User: The target is an exosome protein from unclassified Candidatus Bathyarchaeota.

Target sequence: MILSSHVPIRFIDIQVFVHATEDQDKVLTAIKNVLPEELMDKVAFEKTNLRGHHGNPITLLKAKIKEKNAVKTIFEKISSGLNSVDKELLKNEIDRHLDRGNLYIRLDKQSAYLNELKICSTDPIHLRIHFKKHRPEEIMDICREFGMLP

Starting minibinder: ETSQEEELEDLRFQLKFAIRSFKEGVARLKWMKAGGGSPTAAEIRAQERLVRRMHYLVNEIKLAIEQVAQ

Modelled complex:
């Protein structure tokens, strides 16, 4: 299989809610484990403080990565790191993950802290991968080429 | 310059997913409490915790939407 040397991605957004009961350093470590090692010192996280239900503090961490090599490396790391069960789940539910040229991946914080990529539906590290292509078929072809979909 | 409208569209999509997950979680909990799948008490409690976490996520996304719309 010949892989493309170019991945047509405009940017990757990262978003994580950090609850008052969570250790922010551990959540940052979880995010770091999703990112290639060379990017952690280069990614600037925007912090926003929210008041949760019943007034409990919630921190929203956000980052946007636009650099071409960085977005490619992140996409490749996720594609190679997801297990076959999660890739099959993503394939079977792909319509829940694609919208307007975006591929949405939601990764479990606890698994990521343990250096494991696992798709989840609750309390995620939220990833928005914005492709230059908008047609679902084209995005799915890119995902298959890089091994994110079977 | 970040587009407020683009950020709201992203958050609304996240909210749609979170609400769908929450509703599916509640339906599963109801099915389990009626004996579906012959669940243990521990399994029912785990599903209750999951549903509560799904509800928190819905509320967190709503708060983020309110902040962006400010």
């Amino acid at each position: 299989m010949i892989l493309s040397s170019h991945v047509p991605i405009r940017f990757i957004d990262i978003q994580v809610f950090v609850h008052a009961t969570e250790d922010q350093d551990k959540v940052l470590t979880a995010i770091k484990n999703v990112l290639p090692e060379e990017l952690m010192d280069k990614v600037a996280f925007e912090k926003t403080n929210l008041r949760g239900h019943h007034g409990n503090p919630i921190t929203l961490l956000k980052a946007k990565i636009k650099e071409k090599n960085a977005v490619k490396t992140i996409f490749e790391k996720i594609s190679s790191g997801l297990n076959s069960v999660d890739k099959e789940l993503l394939k079977n539910e792909i319509d829940r993950h694609l919208d307007r040229g975006n591929l949405y991946i939601r990764l479990d914080k606890q698994s990521a802290y343990l250096n494991e990529l696992k798709i989840c539906s609750t309390d995620p590290i939220h990833l928005r991968i914005h492709f230059k292509k908008h047609r679902p078929e084209e995005i799915m072809d890119i995902c298959r080429e890089f091994g994110m979909l079977p | 310059e970040t587009s407020q409208e683009e950020e709201l569209e992203d958050l609304r999509f996240q909210l749609k997913f979170a609400i769908r997950s929450f509703k599916e979680g509640v339906a599963r909990l109801k099915w389990m409490k009626a004996g579906g799948g012959s669940p243990t008490a521990a399994e029912i409690r785990a599903q209750e915790r999951l549903v509560r976490r799904m509800h928190y996520l819905v509320n967190e996304i709503k708060l983020a939407i309110e902040q962006v719309a400010q």

Model: All structures and binding effects here are predictions, and nothing has been measured.

User: The first step is Glu9His + Ile61Phe in the binder. Glu9 forms a salt bridge with target Arg100, and Ile61 rests against target Phe17. What happens?

Model: The pair is predicted to be helpful and becomes the incumbent, the best design so far. His9 hydrogen-bonds to target Asp99 and Arg100, while Phe61 reaches target His126 as well as Phe17. Either gain could be responsible.

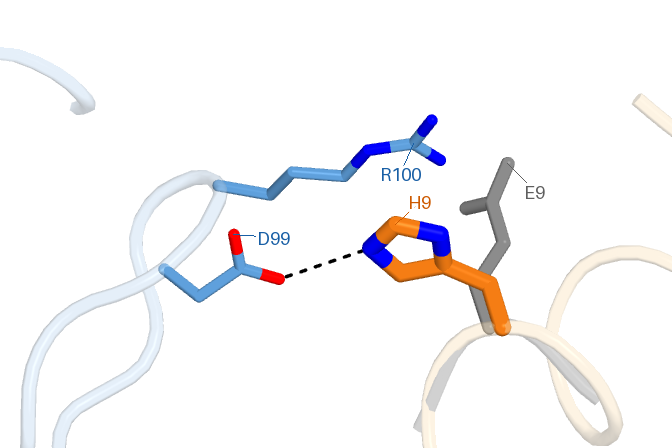
Glu9His by target Asp99 and Arg100, with the old side chain gray, the new orange and target residues blue. Dashes in these pictures mark polar contacts in a single prediction; the text goes by what most predictions agree on, which may be fewer bonds.

User: What about Arg20Ala + Ala64Val? Arg20 lies against the like-charged target Arg96, and Ala64 touches target Phe17.

Model: This is predicted to be harmless, and the incumbent stays. Ala20 only grazes target Arg96, Val64 adds target Leu60, and binder Gln67 leaves target Leu50. Gains and losses may cancel.

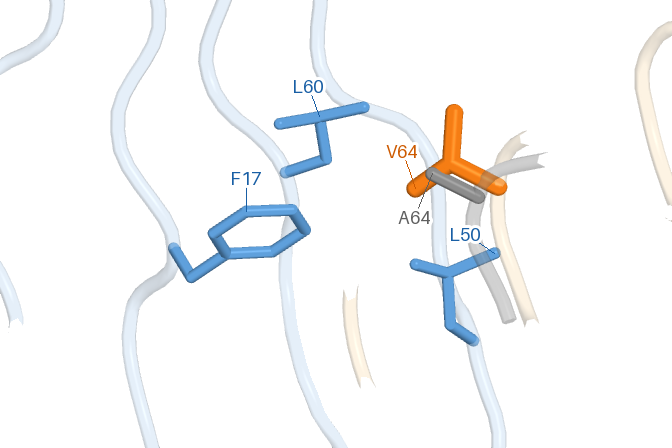
Ala64Val with target Phe17, Leu50 and Leu60.

User: And Glu1Trp + Asp10Phe? Glu1 pairs with target Arg100; Asp10 pairs with target Arg128 and hydrogen-bonds to Tyr104.

Model: The step is predicted to be harmful. Trp1 finds no lasting partner, while Phe10 spreads over target Asp13, Gln15, Tyr104, His126 and Arg128. That packing apparently cannot repay the lost polar bonds.

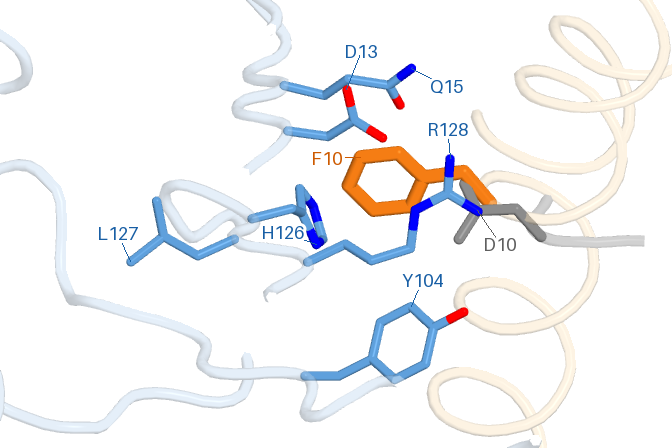
Asp10Phe with target Tyr104, His126 and Arg128.

User: How does Gln14Met + Ala64Val fare? Gln14 touches target Tyr104, and Ala64 target Phe17.

Model: It is predicted to be very harmful. Met14 shifts to target Gln15 and His126, and Val64 adds target Leu50. Since Ala64Val was tolerated earlier, losing the polar glutamine is the likelier cause.

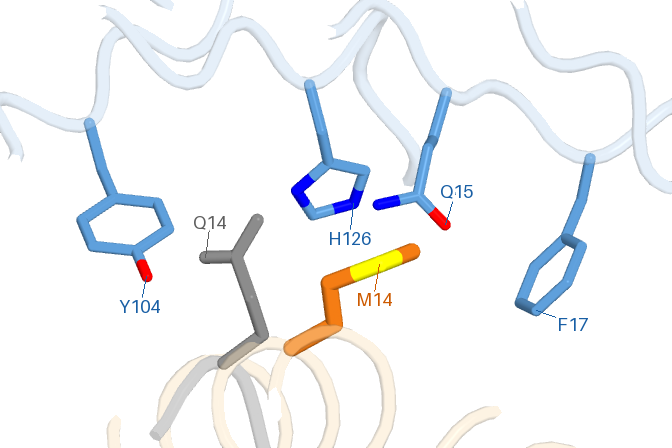
Gln14Met with target Gln15, Tyr104 and His126.

User: Consider His9Phe + Leu50Tyr. His9 bonds to target Asp99 and Arg100, and binder Leu50 meets target Thr122.

Model: Together they are predicted to be harmful. Tyr50 keeps target Thr122 and Phe9 still touches target Arg100, but histidine's hydrogen bonds and binder Glu1's salt bridge disappear, which plausibly explains the cost.

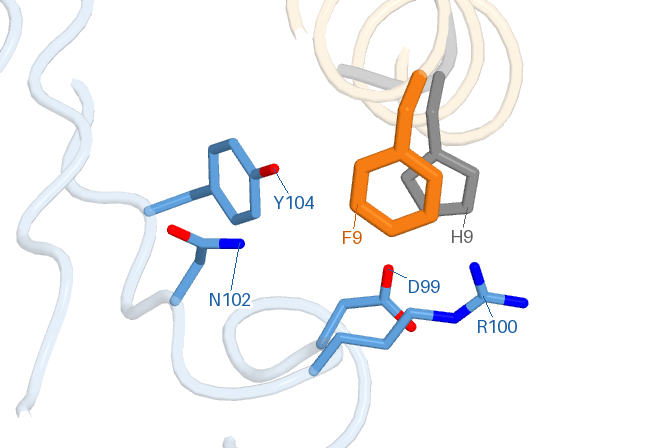
His9Phe with target Asp99 and Arg100.

User: What of Leu11Val + Arg20Glu? Leu11 only brushes target Gln15, and Arg20 adjoins target Arg96.

Model: These substitutions are predicted to be very harmful. The binder cannot be placed reliably, so contacts offer no explanation, even though glutamate looks like a natural partner for arginine.

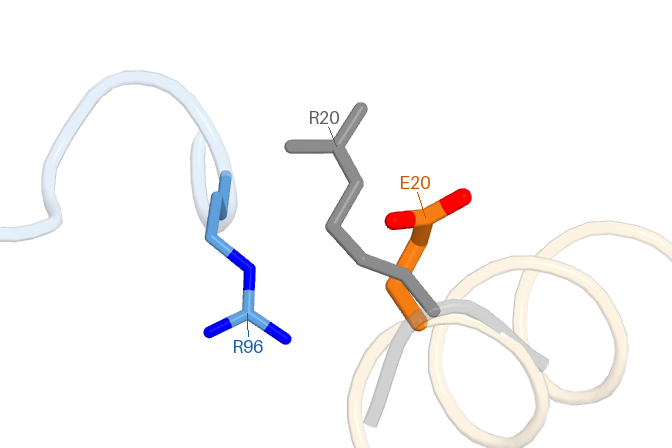
Arg20Glu with target Arg96.

User: And His9Ser + Leu63Trp? His9 engages target Asp99 and Arg100, while Leu63 lies on target Arg51 and Gly52.

Model: That combination is predicted to be very harmful. Ser9 bonds only to target Arg100, and Trp63 moves onto target Gly52, His53 and Ile58. Serine may be too short, or the bulky tryptophan may displace its helix.

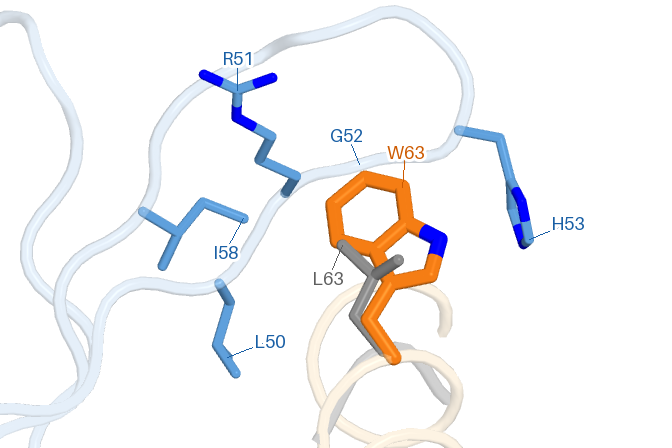
Leu63Trp with target Gly52, His53 and Ile58.

User: What does Asp10Thr + Gln14Leu do? Both original residues contact target Tyr104, and Asp10 also pairs with target Arg128.

Model: It is predicted to be very harmful, leaving no dependable bound arrangement. Replacing Gln14 is again a suspect, though the substitutions cannot be separated.

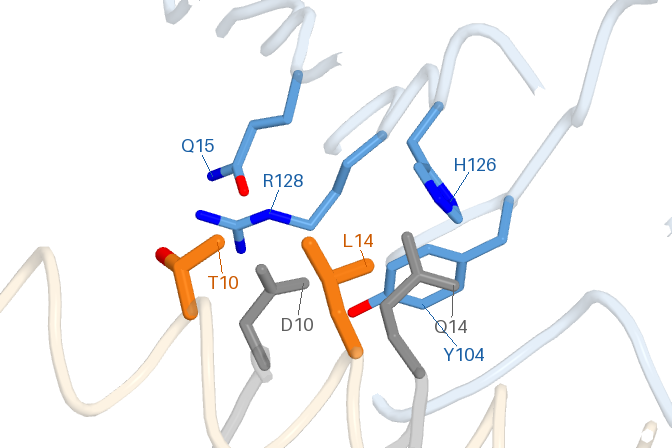
Asp10Thr + Gln14Leu with target Gln15, Tyr104, His126 and Arg128.

User: How about Asp10Val + Tyr56Arg? Asp10 bonds to target Tyr104 and Arg128, while Tyr56 has no consistent partner.

Model: This step is predicted to be helpful and gives the new incumbent. Val10 nestles against target Tyr104 and Arg128. Arg56 hydrogen-bonds to target His19 and forms a salt bridge with Asp123. Compact packing, the new charge pair or both may outweigh aspartate's lost bonds.

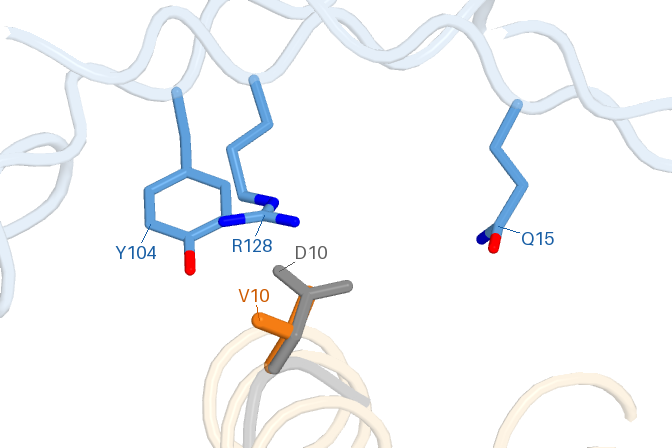
Asp10Val with target Gln15, Tyr104 and Arg128.

User: Take Glu24Arg + Leu57Tyr. Glu24 pairs with target Arg96, and Leu57 touches target Phe17 and His126.

Model: The exchange is predicted to be harmless, leaving the incumbent in place. Arg24 pairs with target Glu93 but sits near the positive Arg96. Tyr57 trades target Phe17 for Thr122, Asp123, Pro124 and a hydrogen bond to His126. These trades seem to balance.

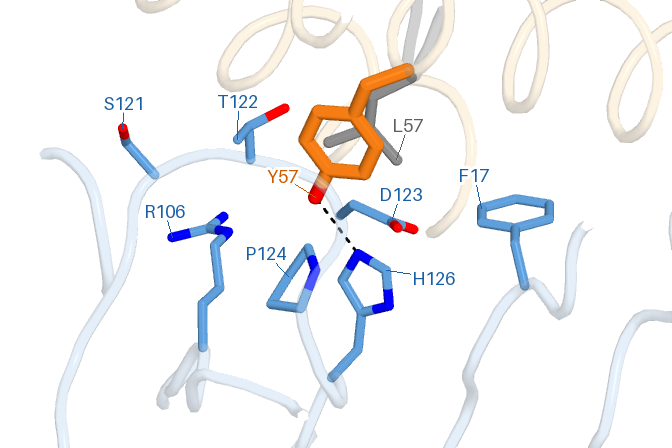
Leu57Tyr with target Thr122, Asp123, Pro124 and His126.

User: And Phe13Pro + Glu60Asn? Phe13 covers target Asp99 and Tyr104; Glu60 touches target Phe17 and hydrogen-bonds to His19.

Model: They are predicted to be very harmful. Pro13 scarcely reaches the target, Asn60 loses target His19, and binder His9 loses its loop contacts. Proline probably distorts the first helix, although Asn60 may contribute.

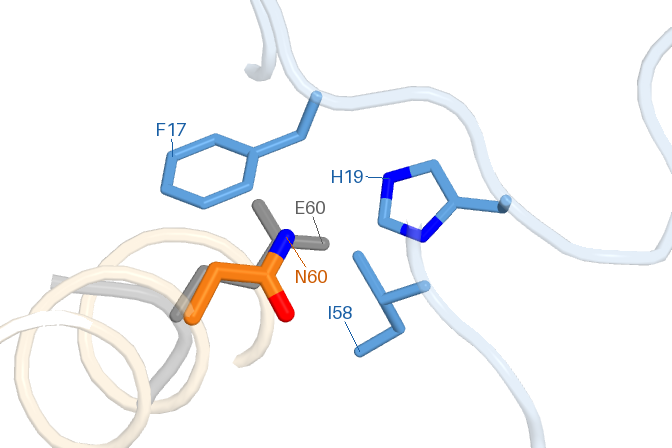
Glu60Asn with target Phe17, His19 and Ile58.

User: What follows from Glu24Tyr + Phe61Ala? Glu24 pairs with target Arg96, and Phe61 meets target Phe17 and His126.

Model: The change is predicted to be very harmful, and the binder's placement becomes uncertain. Removing a charge pair and an aromatic contact together may leave too little anchoring.

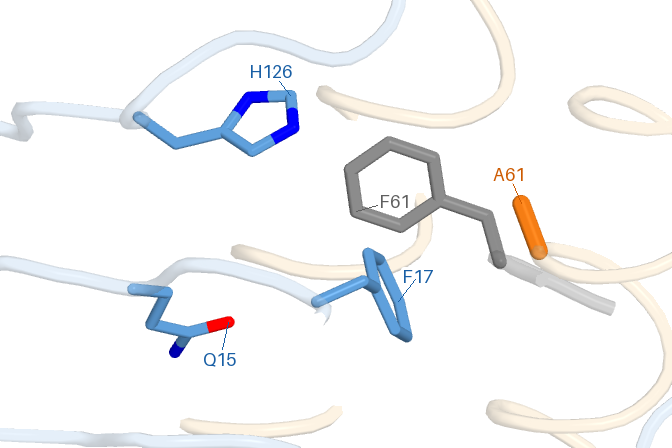
Phe61Ala with target Gln15, Phe17 and His126.

User: What about Val10Leu + Gln14Arg? Val10 touches target Tyr104 and Arg128; in this incumbent, Gln14 hydrogen-bonds to target Arg106 and His126.

Model: This pair is predicted to be very harmful. Leu10 keeps valine's partners. Arg14 gains bonds to target Asp13 and Gln15 but loses glutamine's, perhaps because a long cation suits the neighborhood of target Arg106 poorly.

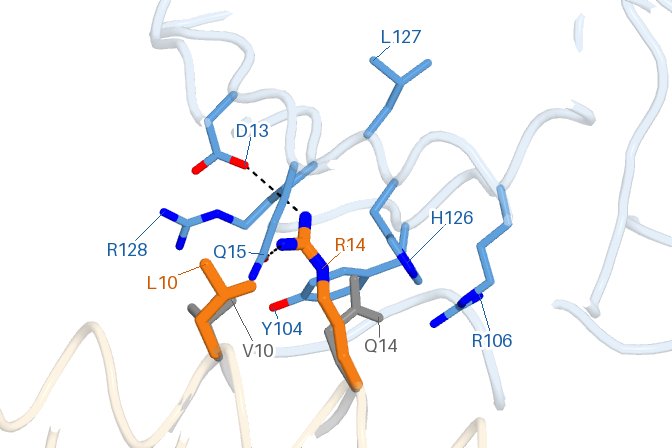
Val10Leu + Gln14Arg with target Asp13, Tyr104, Arg106 and His126.

User: And Leu57Phe + Glu60His? Both original residues touch target Phe17, with Leu57 also on target His126 and Glu60 bonded to target His19.

Model: Jointly they are predicted to be harmful. Phe57 adds target Asp123 and Pro124, His60 swaps target His19 for Ile58, and binder Arg56 loses its hydrogen bond and salt bridge. Disrupting this polar network is the likely cost.

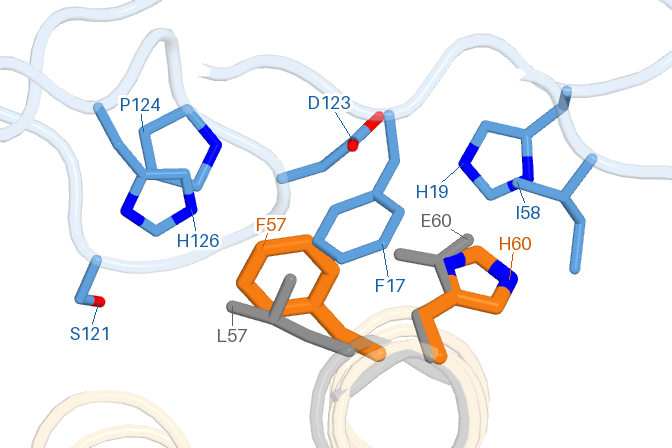
Leu57Phe + Glu60His with target Phe17, His19 and Asp123.

User: Consider Arg20Tyr + Met54Ile. Arg20 leans on target Arg96, and Met54 on target Thr122.

Model: The incumbent stays, as this is predicted to be harmless. Both contacts persist. Tyr20 adds a hydrogen bond to target Glu93, possibly offsetting the loss of binder Glu24's salt bridge.

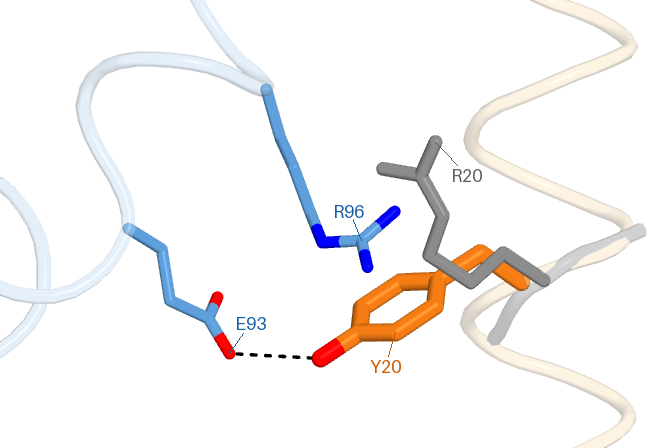
Arg20Tyr with target Glu93 and Arg96.

User: How does Glu7Arg + Arg20Met fare? Glu7 pairs with target Lys62, and Arg20 touches target Arg96.

Model: It is predicted to be very harmful. Met20 keeps its neighbor, but Arg7 puts a positive charge beside target Lys62. Position 20 has tolerated other uncharged residues, so repulsion at position 7 is the likelier cause.

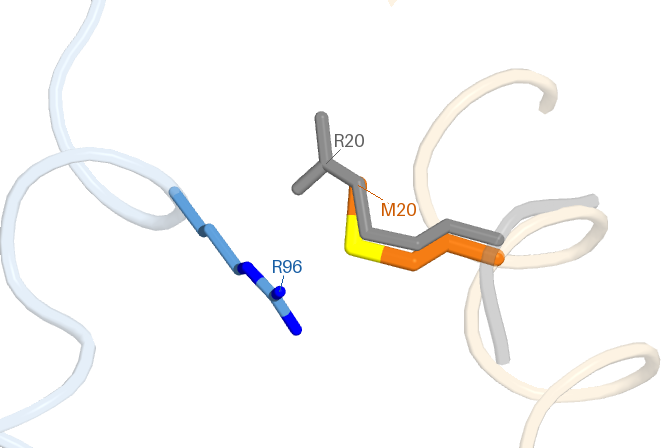
Arg20Met with target Arg96.

User: And Leu50Ala + Arg53Leu? Both original residues rest against target Thr122.

Model: The pair is predicted to be helpful and is carried forward. Leu53 keeps that contact, while Ala50 nearly lets go. The contacts do not explain the gain.

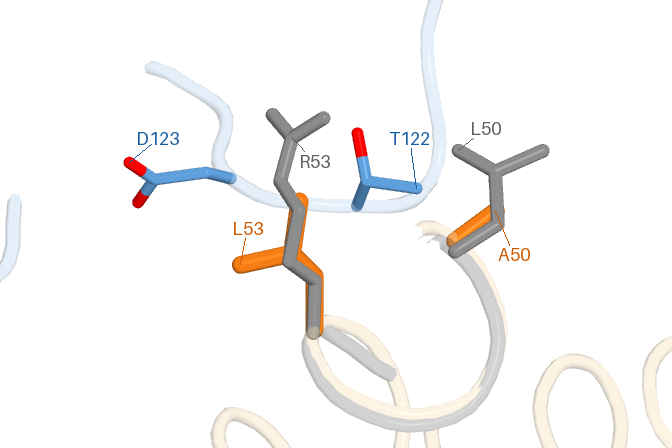
Leu50Ala + Arg53Leu with target Thr122 and Asp123.

User: Which design is best overall, and what does this target want?

Model: The last incumbent, predicted to be far better than the start, carries Glu9His + Asp10Val + Leu50Ala + Arg53Leu + Tyr56Arg + Ile61Phe.

Final sequence: ETSQEEELHVLRFQLKFAIRSFKEGVARLKWMKAGGGSPTAAEIRAQERAVRLMHRLVNEFKLAIEQVAQ

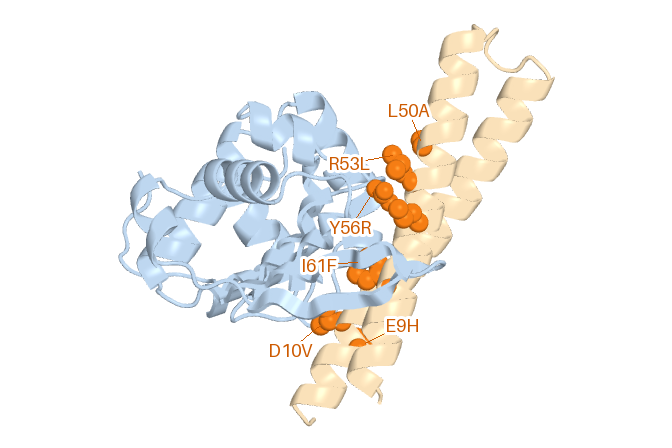
The whole final complex, target pale blue and binder pale orange, with side chains that differ from the start as orange spheres.

Because substitutions come in pairs, preferences at single positions are inferences. On the binder's first helix, the predictions favor an acid at 7 facing target Lys62, and histidine at 9 bonding to target Asp99 and Arg100. They also favor compact Val10 and aromatic Phe13 against target Tyr104, with Gln14 bonding to target Arg106 and His126.

On the second helix, they favor hydrophobic Leu57 and Phe61 over target Phe17 and His126, Arg56 and Glu60 around target His19 and Asp123, and nonpolar residues at 53 and 54 beside target Thr122. Binder positions 20, 24, 54, 57 and 64 accept some variation.

The predictions argue against replacing Gln14 or Glu60, removing His9's hydrogen bonds, or reversing the charge at 7. Proline at 13, glutamate at 20 and a small residue at 61 also appear only in designs predicted to bind much worse.